# Mutating a nanobody against a STAS domain

A protein surface that mixes hydrocarbon with exposed polar groups sets a binder two tasks: to cover the nonpolar side chains, and to replace the hydrogen bonds that polar groups lose when water is displaced. The site considered here, on an anti-sigma-factor antagonist (STAS) domain protein from Methanomicrobiales, is such a mixture, built from helices and their adjoining loops. Nothing here is measured; all structures and outcomes are computed predictions.

Target sequence: MEDHLSIQEREISGITILDISGRIDAATSSQIEGELGKKIDTGVTTLILNMKDLSYISSSGLRVILAALKRVKAEEGTIALATLQPGPGEVFKMTGFDRLFPISPSVEQAVEKLKS

Starting nanobody: QVQLVESGGGLVQPGGSLRLSCVASGFTYSPDHIGFMGWFRQAPGKEREGLSRIVINIDDLTSYSDSVKGRFTISRDNAKNTVYLQMNSLKPEDTAVYYCARQKITPRFTLTVDYWGQGTQVTVSS

Structure prediction before any mutation:
């Protein structure tokens, strides 16, 4: 039985946004791995992950997001994180992952930072 | 079962160097698991403090406490299932028992040690 994870795509100012809600854990990490892979396979190299409604992330989730970051960095892109909540945010801080990703308090600020 | 065995401790003069090793064995894994290894130390009369952490499995992401940043380097040899701590520019205040540890993320968003090594003594004195 799959834990709840919802991923919705939209675009702001030419930048792809993935709105993530629920949990990224061992049961759901393959779902976000697939969605990130599809976008990157189509040539998207700059993404914002909106984590406003992300309630939990495990080590398997961190692995997936890091692997995606490595892929886009190879094409001179990036993955920015927006609206990290205190719980998942502490995971990023404790692991040092907060130093690998641009992190913004809102999607709007993330978009402004990524606009050329 | 996971076992962590430290080696490389000893007596060294101020300004000297030591390289600690931590060999892990008895490993249980999942394809979704990120490995967390860290070095800690405990000086007499003080609480155990974290020095360095390496995130393994996919990439080596490292972090350091302010007290050792720039002097200590954590690294890993995947083929030997070993984590190292290269300690340079050693000072008398680095004297302590050094422990390696395996860590995991708890459901309450904390890092906790699930396995400790037995420790190796490092003494820095003139």
């Amino acid at each position: 039985m799959e834990d709840h994870l919802s991923i919705q795509e939209r675009e702001i100012s030419g930048i792809t946004i993935l709105d993530i809600s629920g949990r990224i854990d061992a049961a759901t990490s393959s779902q976000i791995e697939g969605e990130l892979g599809k976008k990157i396979d189509t040539g998207v190299t700059t993404l914002i992950l909106n984590m406003k409604d992300l309630s939990y992330i495990s080590s398997s989730g961190l692995r997936v997001i890091l692997a995606a970051l490595k892929r886009v960095k190879a094409e001179e892109g990036t993955i920015a994180l927006a609206t990290l909540q205190p719980g998942p945010g502490e995971v990023f801080k404790m692991t040092g992952f907060d130093r690998l990703f641009p992190i913004s308090p809102s999607v709007e600020q993330a978009v402004e930072k990524l606009k050329s | 079962q996971v076992q962590l065995v430290e080696s490389g401790g000893g007596l060294v003069q101020p300004g000297g160097s030591l390289r600690l090793s931590c060999v892990a064995s008895g490993f249980t894994y999942s394809p979704d698991h990120i490995g967390f290894m860290g070095w800690f130390r405990q000086a007499p009369g003080k609480e155990r403090e974290g020095l360095s952490r390496i995130v393994i499995n996919i990439d080596d992401l490292t972090s350091y406490s302010d007290s050792v940043k720039g002097r200590f380097t954590i690294s890993r040899d995947n083929a030997k299932n070993t984590v190292y701590l290269q300690m340079n520019s050693l000072k008398p205040e680095d004297t302590a028992v050094y422990y390696c540890a395996r860590q995991k993320i708890t459901p309450r968003f904390t890092l906790t040690v699930d396995y400790w090594g037995q420790g190796t003594q490092v003494t820095v004195s003139s």

Residues are numbered sequentially along each chain, without an antibody numbering scheme. Each variant is made from the template, the best design so far, and compared with it. All mutations are in the binder, whose binding loops are CDR1, CDR2 and CDR3.

## Phenylalanine 109 to arginine

Changing phenylalanine 109 to arginine in CDR3 is expected to enhance affinity, and the variant becomes the template. The ring lies against target Tyr56, Gly87, Pro88 and Val91, whereas arginine keeps only Gly87.

The pose also shifts. Binder Asp32 gains a hydrogen bond to the backbone of target Ala26, and binder Phe36 reaches target Met94. Binder Ile34 trades target Arg63 for Ser58, while binder Leu61 leaves target Gly96. The benefit may come from this repositioning.

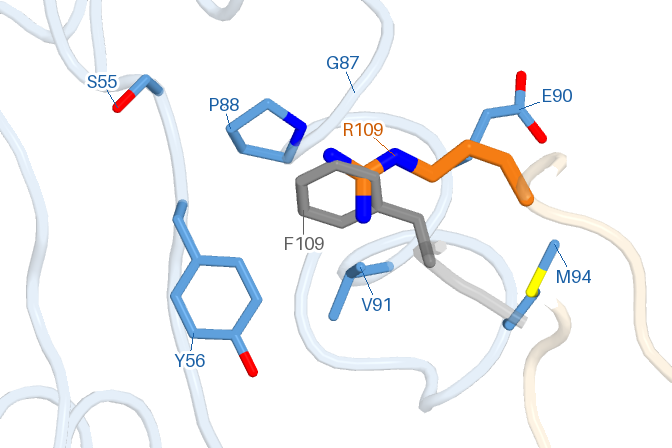
Phenylalanine 109 to arginine, with the old side chain gray, the new one orange, and target residues including Tyr56, Gly87 and Val91 blue. Only one of the repeated predictions is pictured each time, with dashes for its possible hydrogen bonds; a bond that most other predictions lack is treated as absent in the text.

## Tyrosine 29 to aspartate and arginine 109 to phenylalanine

Combining tyrosine 29 to aspartate with arginine 109 to phenylalanine is superior by the score, and both mutations carry forward. The ring recovers its former contacts, binder Ile58 meets target Phe97, and binder Asp59 takes over from its neighbour Asp60 against target Leu66 and Lys70.

This template differs from the start only at position 29, so Asp29 accounts for its advantage over the start. The effect is presumably indirect, since neither residue there holds a steady target contact.

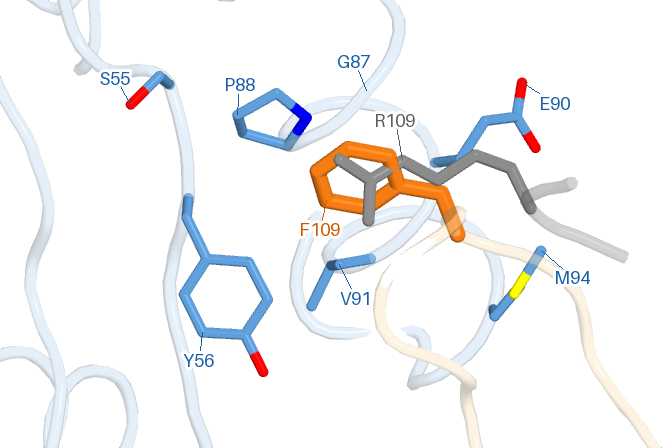
Arginine 109 to phenylalanine beside target Tyr56, Gly87, Pro88 and Val91.

## Histidine 33 to glutamine and isoleucine 105 to tyrosine

With histidine 33 to glutamine and isoleucine 105 to tyrosine, the nanobody is predicted to bind far more weakly, so the template stays. Position 33 loses a backbone hydrogen bond to target Ser59. Tyr105 retains packing with target Val91 and Met94 and adds a hydrogen bond to the Glu90 backbone. An added bond does not guarantee a gain, and either mutation could be responsible.

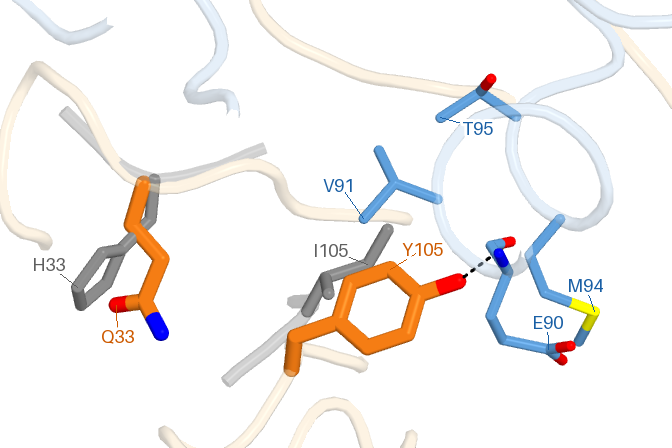
Isoleucine 105 to tyrosine and histidine 33 to glutamine, with target Glu90, Val91 and Met94.

## Threonine 62 to isoleucine

Threonine 62 to isoleucine, in CDR2, is far inferior by the score and is dropped. Threonine makes a backbone hydrogen bond to target Arg99, while isoleucine has no lasting contact. Both are beta-branched, so the hydroxyl or the smaller size of threonine may help position this segment.

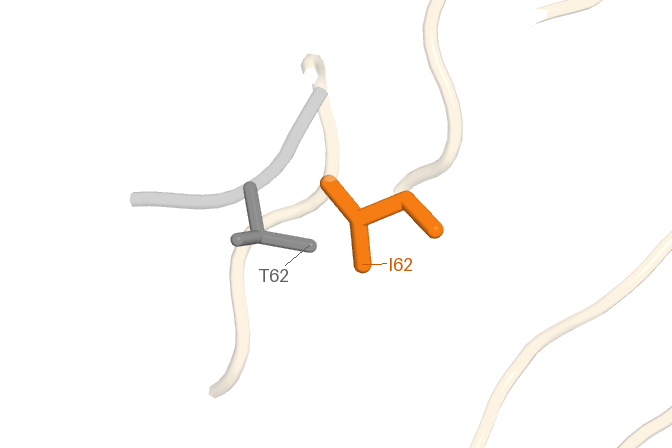
Threonine 62 to isoleucine, with no target residue near enough to draw.

## Aspartate 32 to proline

Aspartate 32 to proline, in CDR1, is expected to reduce affinity greatly and is not kept. The aspartate hydrogen-bonds to target Ser58 and Ser60 and to the backbones of target Ala26 and Ser60. These serines lie where a helix begins, a setting that generally suits a carboxylate. Proline has neither that group nor a backbone NH, and the variant cannot be placed reliably on the target.

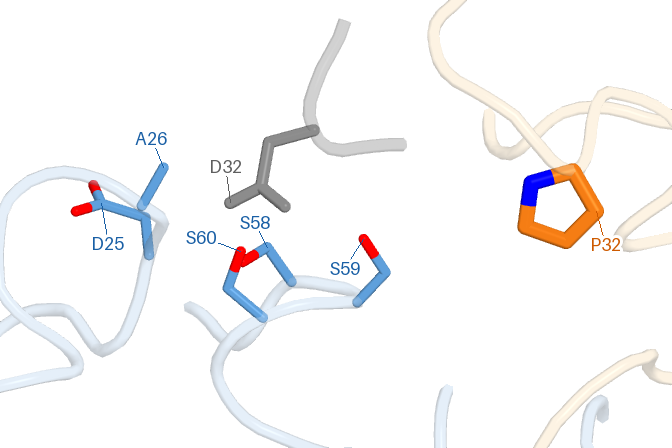
Aspartate 32 to proline, overlaid on the template pose near target Ala26, Ser58 and Ser60.

## Arginine 53 to isoleucine and valine 55 to asparagine

Much weaker binding is predicted for arginine 53 to isoleucine together with valine 55 to asparagine, and neither is retained. In the template, Arg53 hydrogen-bonds to the backbone of target Met94, and Val55 rests on target Thr95. The variant has no dependable pose. Removing a donor and making a nonpolar contact polar could each contribute.

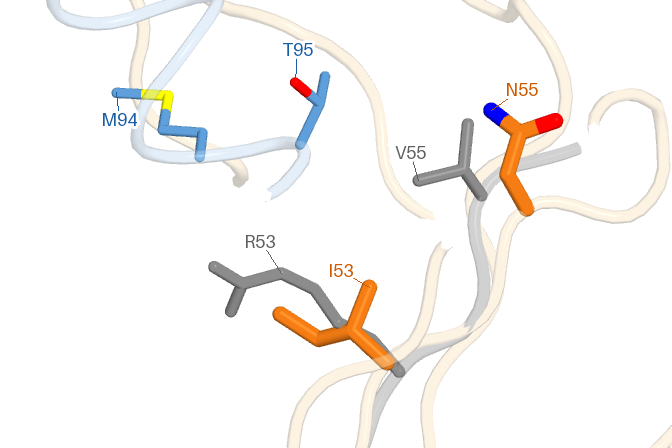
Arginine 53 to isoleucine and valine 55 to asparagine, overlaid on the template pose by target Met94 and Thr95.

## Isoleucine 58 to valine

Shortening isoleucine 58 to valine gives a variant that is inferior by the score, so isoleucine stays. It fits against target Ser59, Leu62, Arg63 and Phe97, a region that valine only grazes. Binder Asp32 also loses its bond to the target Ser60 backbone, and binder Asp59 leaves target Leu66. The extra carbon appears to help seat CDR2.

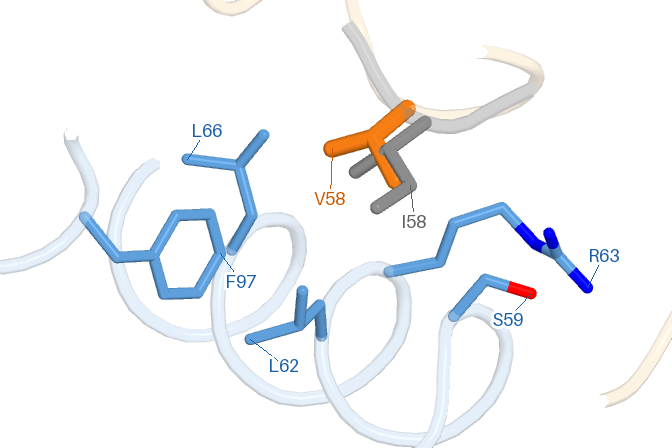
Isoleucine 58 to valine among target Ser59, Leu62, Arg63, Leu66 and Phe97.

## Aspartate 32 to leucine

The variant with aspartate 32 to leucine is predicted to bind much more weakly and is set aside. Its placement is uncertain. Leucine branches like aspartate, but its side chain cannot hydrogen-bond to the target serines. Since it keeps the backbone NH that proline lacks, the missing carboxylate is the likely common cause.

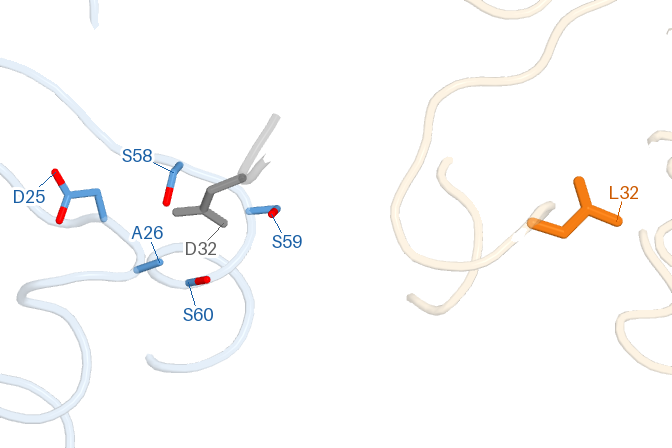
Aspartate 32 to leucine, superimposed on the template pose beside target Ala26, Ser58 and Ser60.

## Isoleucine 58 to proline and aspartate 59 to proline

Changing both isoleucine 58 and aspartate 59 to proline is expected to reduce affinity sharply, leaving the template unchanged. Position 58 exchanges its broad packing for target Leu66, and position 59 loses its salt bridge with target Lys70. Backbone hydrogen bonds from binder His33 and Asn57 to target Ser59 and Arg63, respectively, also disappear. Consecutive prolines may distort the loop.

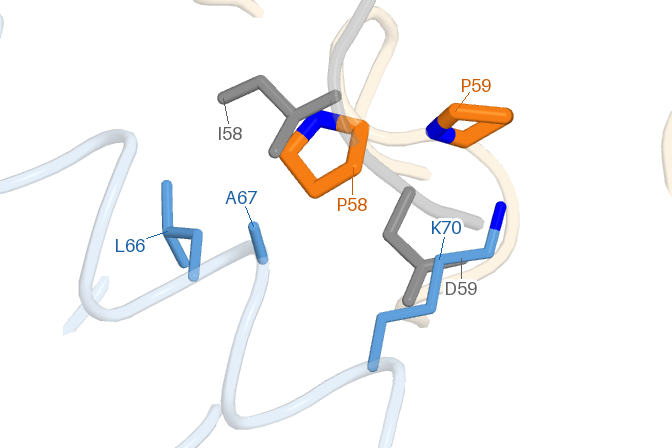
Isoleucine 58 and aspartate 59 to proline near target Leu66 and Lys70, with the old binder laid onto the new pose.

## Phenylalanine 36 to proline and phenylalanine 109 to serine

Phenylalanine 36 to proline with phenylalanine 109 to serine is far inferior by the score and goes no further. In the template, Phe36 covers target Met94 and Thr95, and Phe109 covers the patch around target Pro88. Without the rings no reliable complex emerges, though their separate contributions cannot be read from this pair.

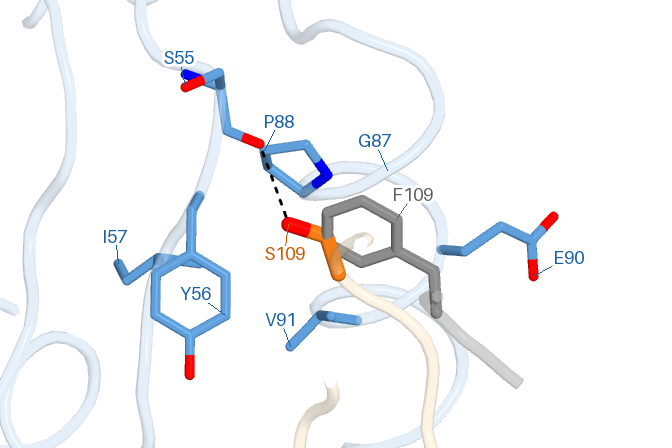
Phenylalanine 109 to serine near target Tyr56, Gly87, Pro88 and Val91.

## Leucine 111 to serine

Weaker binding is predicted for leucine 111 to serine, so this CDR3 leucine remains. It leans on target Met94, which serine scarcely reaches. A small hydroxyl group is probably a poor substitute for hydrocarbon against methionine.

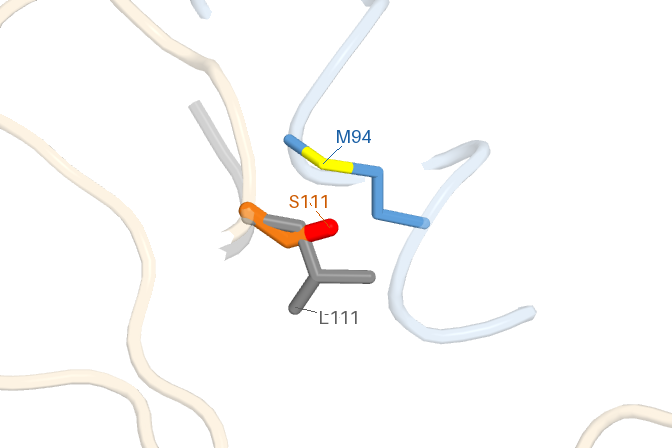
Leucine 111 to serine beside target Met94.

## Aspartate 32 to tyrosine and phenylalanine 36 to glutamine

Aspartate 32 to tyrosine plus phenylalanine 36 to glutamine is expected to reduce affinity severely, and both are discarded. The pose is unresolved. One mutation brings a bulky ring to the target's serine cluster and the other a polar amide to its Met94, so either mismatch could matter.

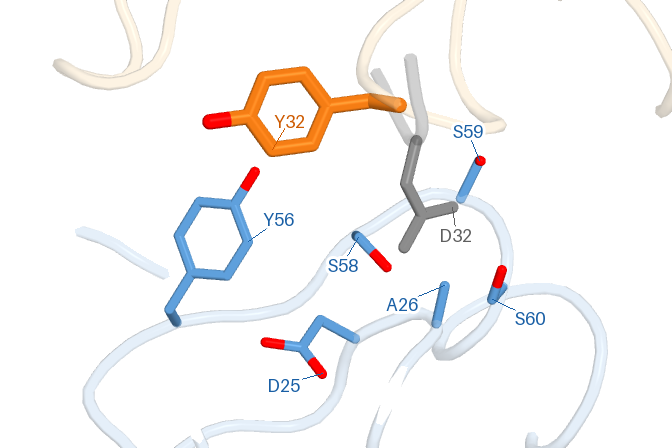
Aspartate 32 to tyrosine, overlaid on the template pose near target Ala26, Tyr56, Ser58 and Ser60.

## Phenylalanine 36 to leucine

On its own, phenylalanine 36 to leucine is far inferior by the score and is not adopted. The ring's packing on target Met94 and Thr95 gives way to an uncertain pose. Hydrophobicity alone seems insufficient here; the size or flat face of the ring may be needed.

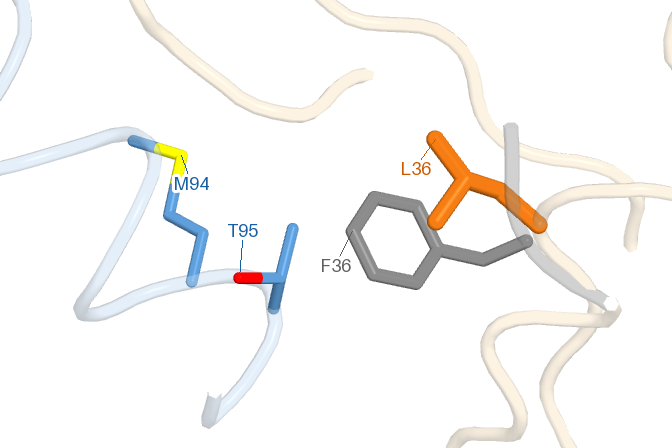
Phenylalanine 36 to leucine, laid onto the template pose by target Met94 and Thr95.

## Leucine 61 to glutamine

With leucine 61 to glutamine in CDR2, the nanobody is predicted to bind more tightly and becomes the template. Glutamine keeps the packing against target Gly96 and Phe97, gives up Leu100, and hydrogen-bonds to the Gly96 backbone. Binder Arg53 and Val55 gain packing on target Met94 and Phe97, respectively, while binder Asp59 leaves target Leu66. Glutamine plausibly suits this loop because its methylenes pack while its amide satisfies a backbone group.

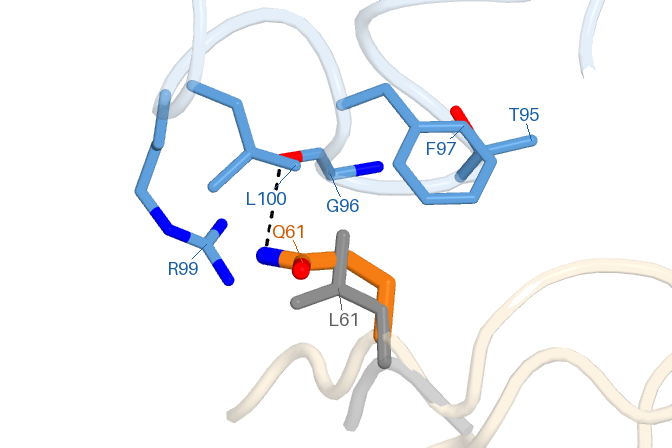
Leucine 61 to glutamine beside target Gly96, Phe97 and Leu100.

## Serine 30 to aspartate and glutamine 61 to leucine

A large reduction in affinity is expected from serine 30 to aspartate with glutamine 61 to leucine, so neither carries forward. Leucine regains target Leu100 but forfeits the bond to target Gly96, and binder Val55 loses target Phe97. This setback exceeds the earlier gain from glutamine, suggesting that Asp30 also costs something, although position 30 has no steady contact to explain it.

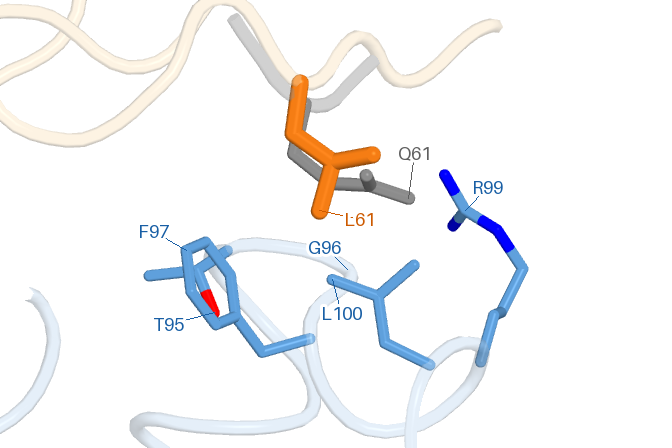
Glutamine 61 to leucine beside target Gly96, Phe97 and Leu100.

## Histidine 33 to glycine and aspartate 60 to glycine

Mutating histidine 33 and aspartate 60 to glycine is far inferior by the score, and the template stands. His33 only brushes target Tyr56 and Ser59, whereas Gly33 makes a backbone hydrogen bond to that serine. Position 60 has no persistent contact in either form. The contacts do not explain the loss; added loop flexibility is one possibility.

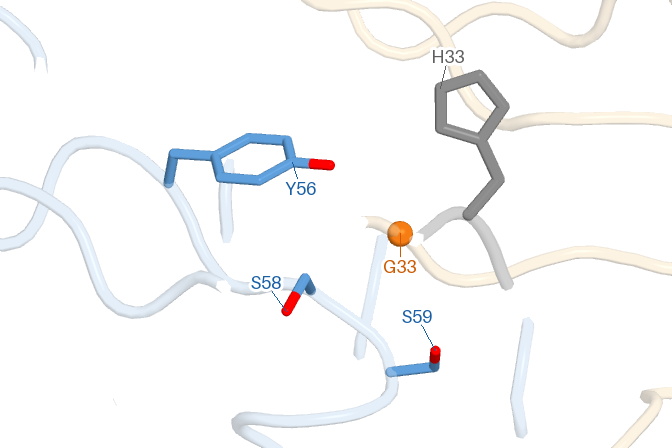
Histidine 33 to glycine near target Tyr56, Ser58 and Ser59.

## Aspartate 32 to leucine in the Gln61 template

In this template, aspartate 32 to leucine is predicted to weaken binding greatly and is rejected. The aspartate bonds to target Ala26, Ser58 and Ser60, and its backbone pairs with that of target Ser59. Leucine again yields no trustworthy pose, so binder Gln61 apparently cannot compensate.

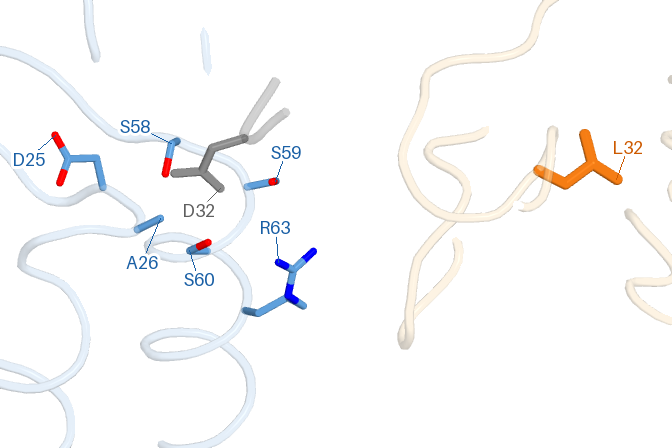
Aspartate 32 to leucine, overlaid on the template pose near target Ala26, Ser58, Ser59 and Ser60.

## Aspartate 59 to valine

Aspartate 59 to valine is expected to leave affinity about the same, and the template keeps aspartate. A salt bridge with target Lys70 is replaced by packing on target Phe97. The two interactions may be of similar value, as exposed salt bridges often contribute little.

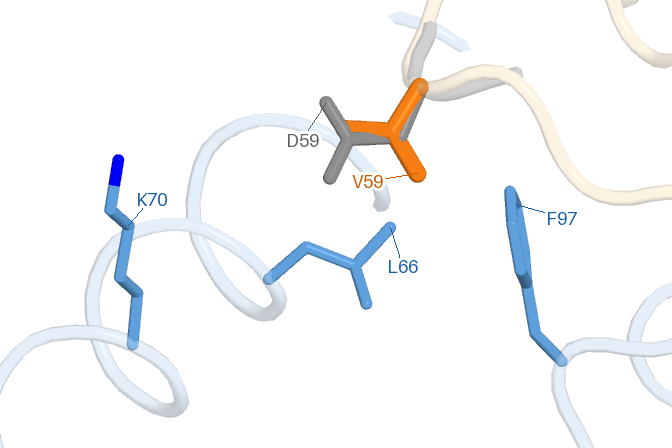
Aspartate 59 to valine among target Leu66, Lys70 and Phe97.

## The resulting design

The best design is the variant that introduces Gln61. It differs from the start by tyrosine 29 to aspartate and leucine 61 to glutamine, is far superior by the score, and has a confidently predicted interface.

Final sequence: QVQLVESGGGLVQPGGSLRLSCVASGFTDSPDHIGFMGWFRQAPGKEREGLSRIVINIDDQTSYSDSVKGRFTISRDNAKNTVYLQMNSLKPEDTAVYYCARQKITPRFTLTVDYWGQGTQVTVSS

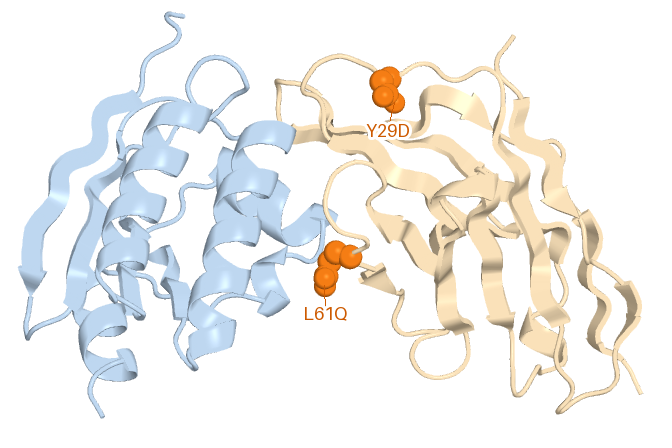
The whole final complex, with the target pale blue, the binder pale orange, and side chains that differ from the start as orange spheres.

## What this target wants from a binder

The predictions favor a polar anchor beside closely fitted hydrophobic packing. The anchor is binder Asp32, a compact hydrogen-bond acceptor facing target Ala26 and Ser58 to Ser60. For packing, they favor an aromatic ring at binder position 36 and leucine at 111 against target Met94, and the full length of isoleucine at 58 against target Leu62 and Phe97.

Around this core, binder Gln61 and Thr62 are preferred to the nonpolar residues tried, and Asp29 helps without a steady contact. Binder Arg53, Val55 and Ile105 also line the interface, but are changed only in pairs. There is latitude at binder position 59, which accepts valine, and at 109, where arginine improves on the start.

The predictions disfavor losing the carboxylate at 32 and trimming the side chains at 36, 58 or 111. Every variant that adds proline or glycine to these loops also fares much worse, though most carry two mutations.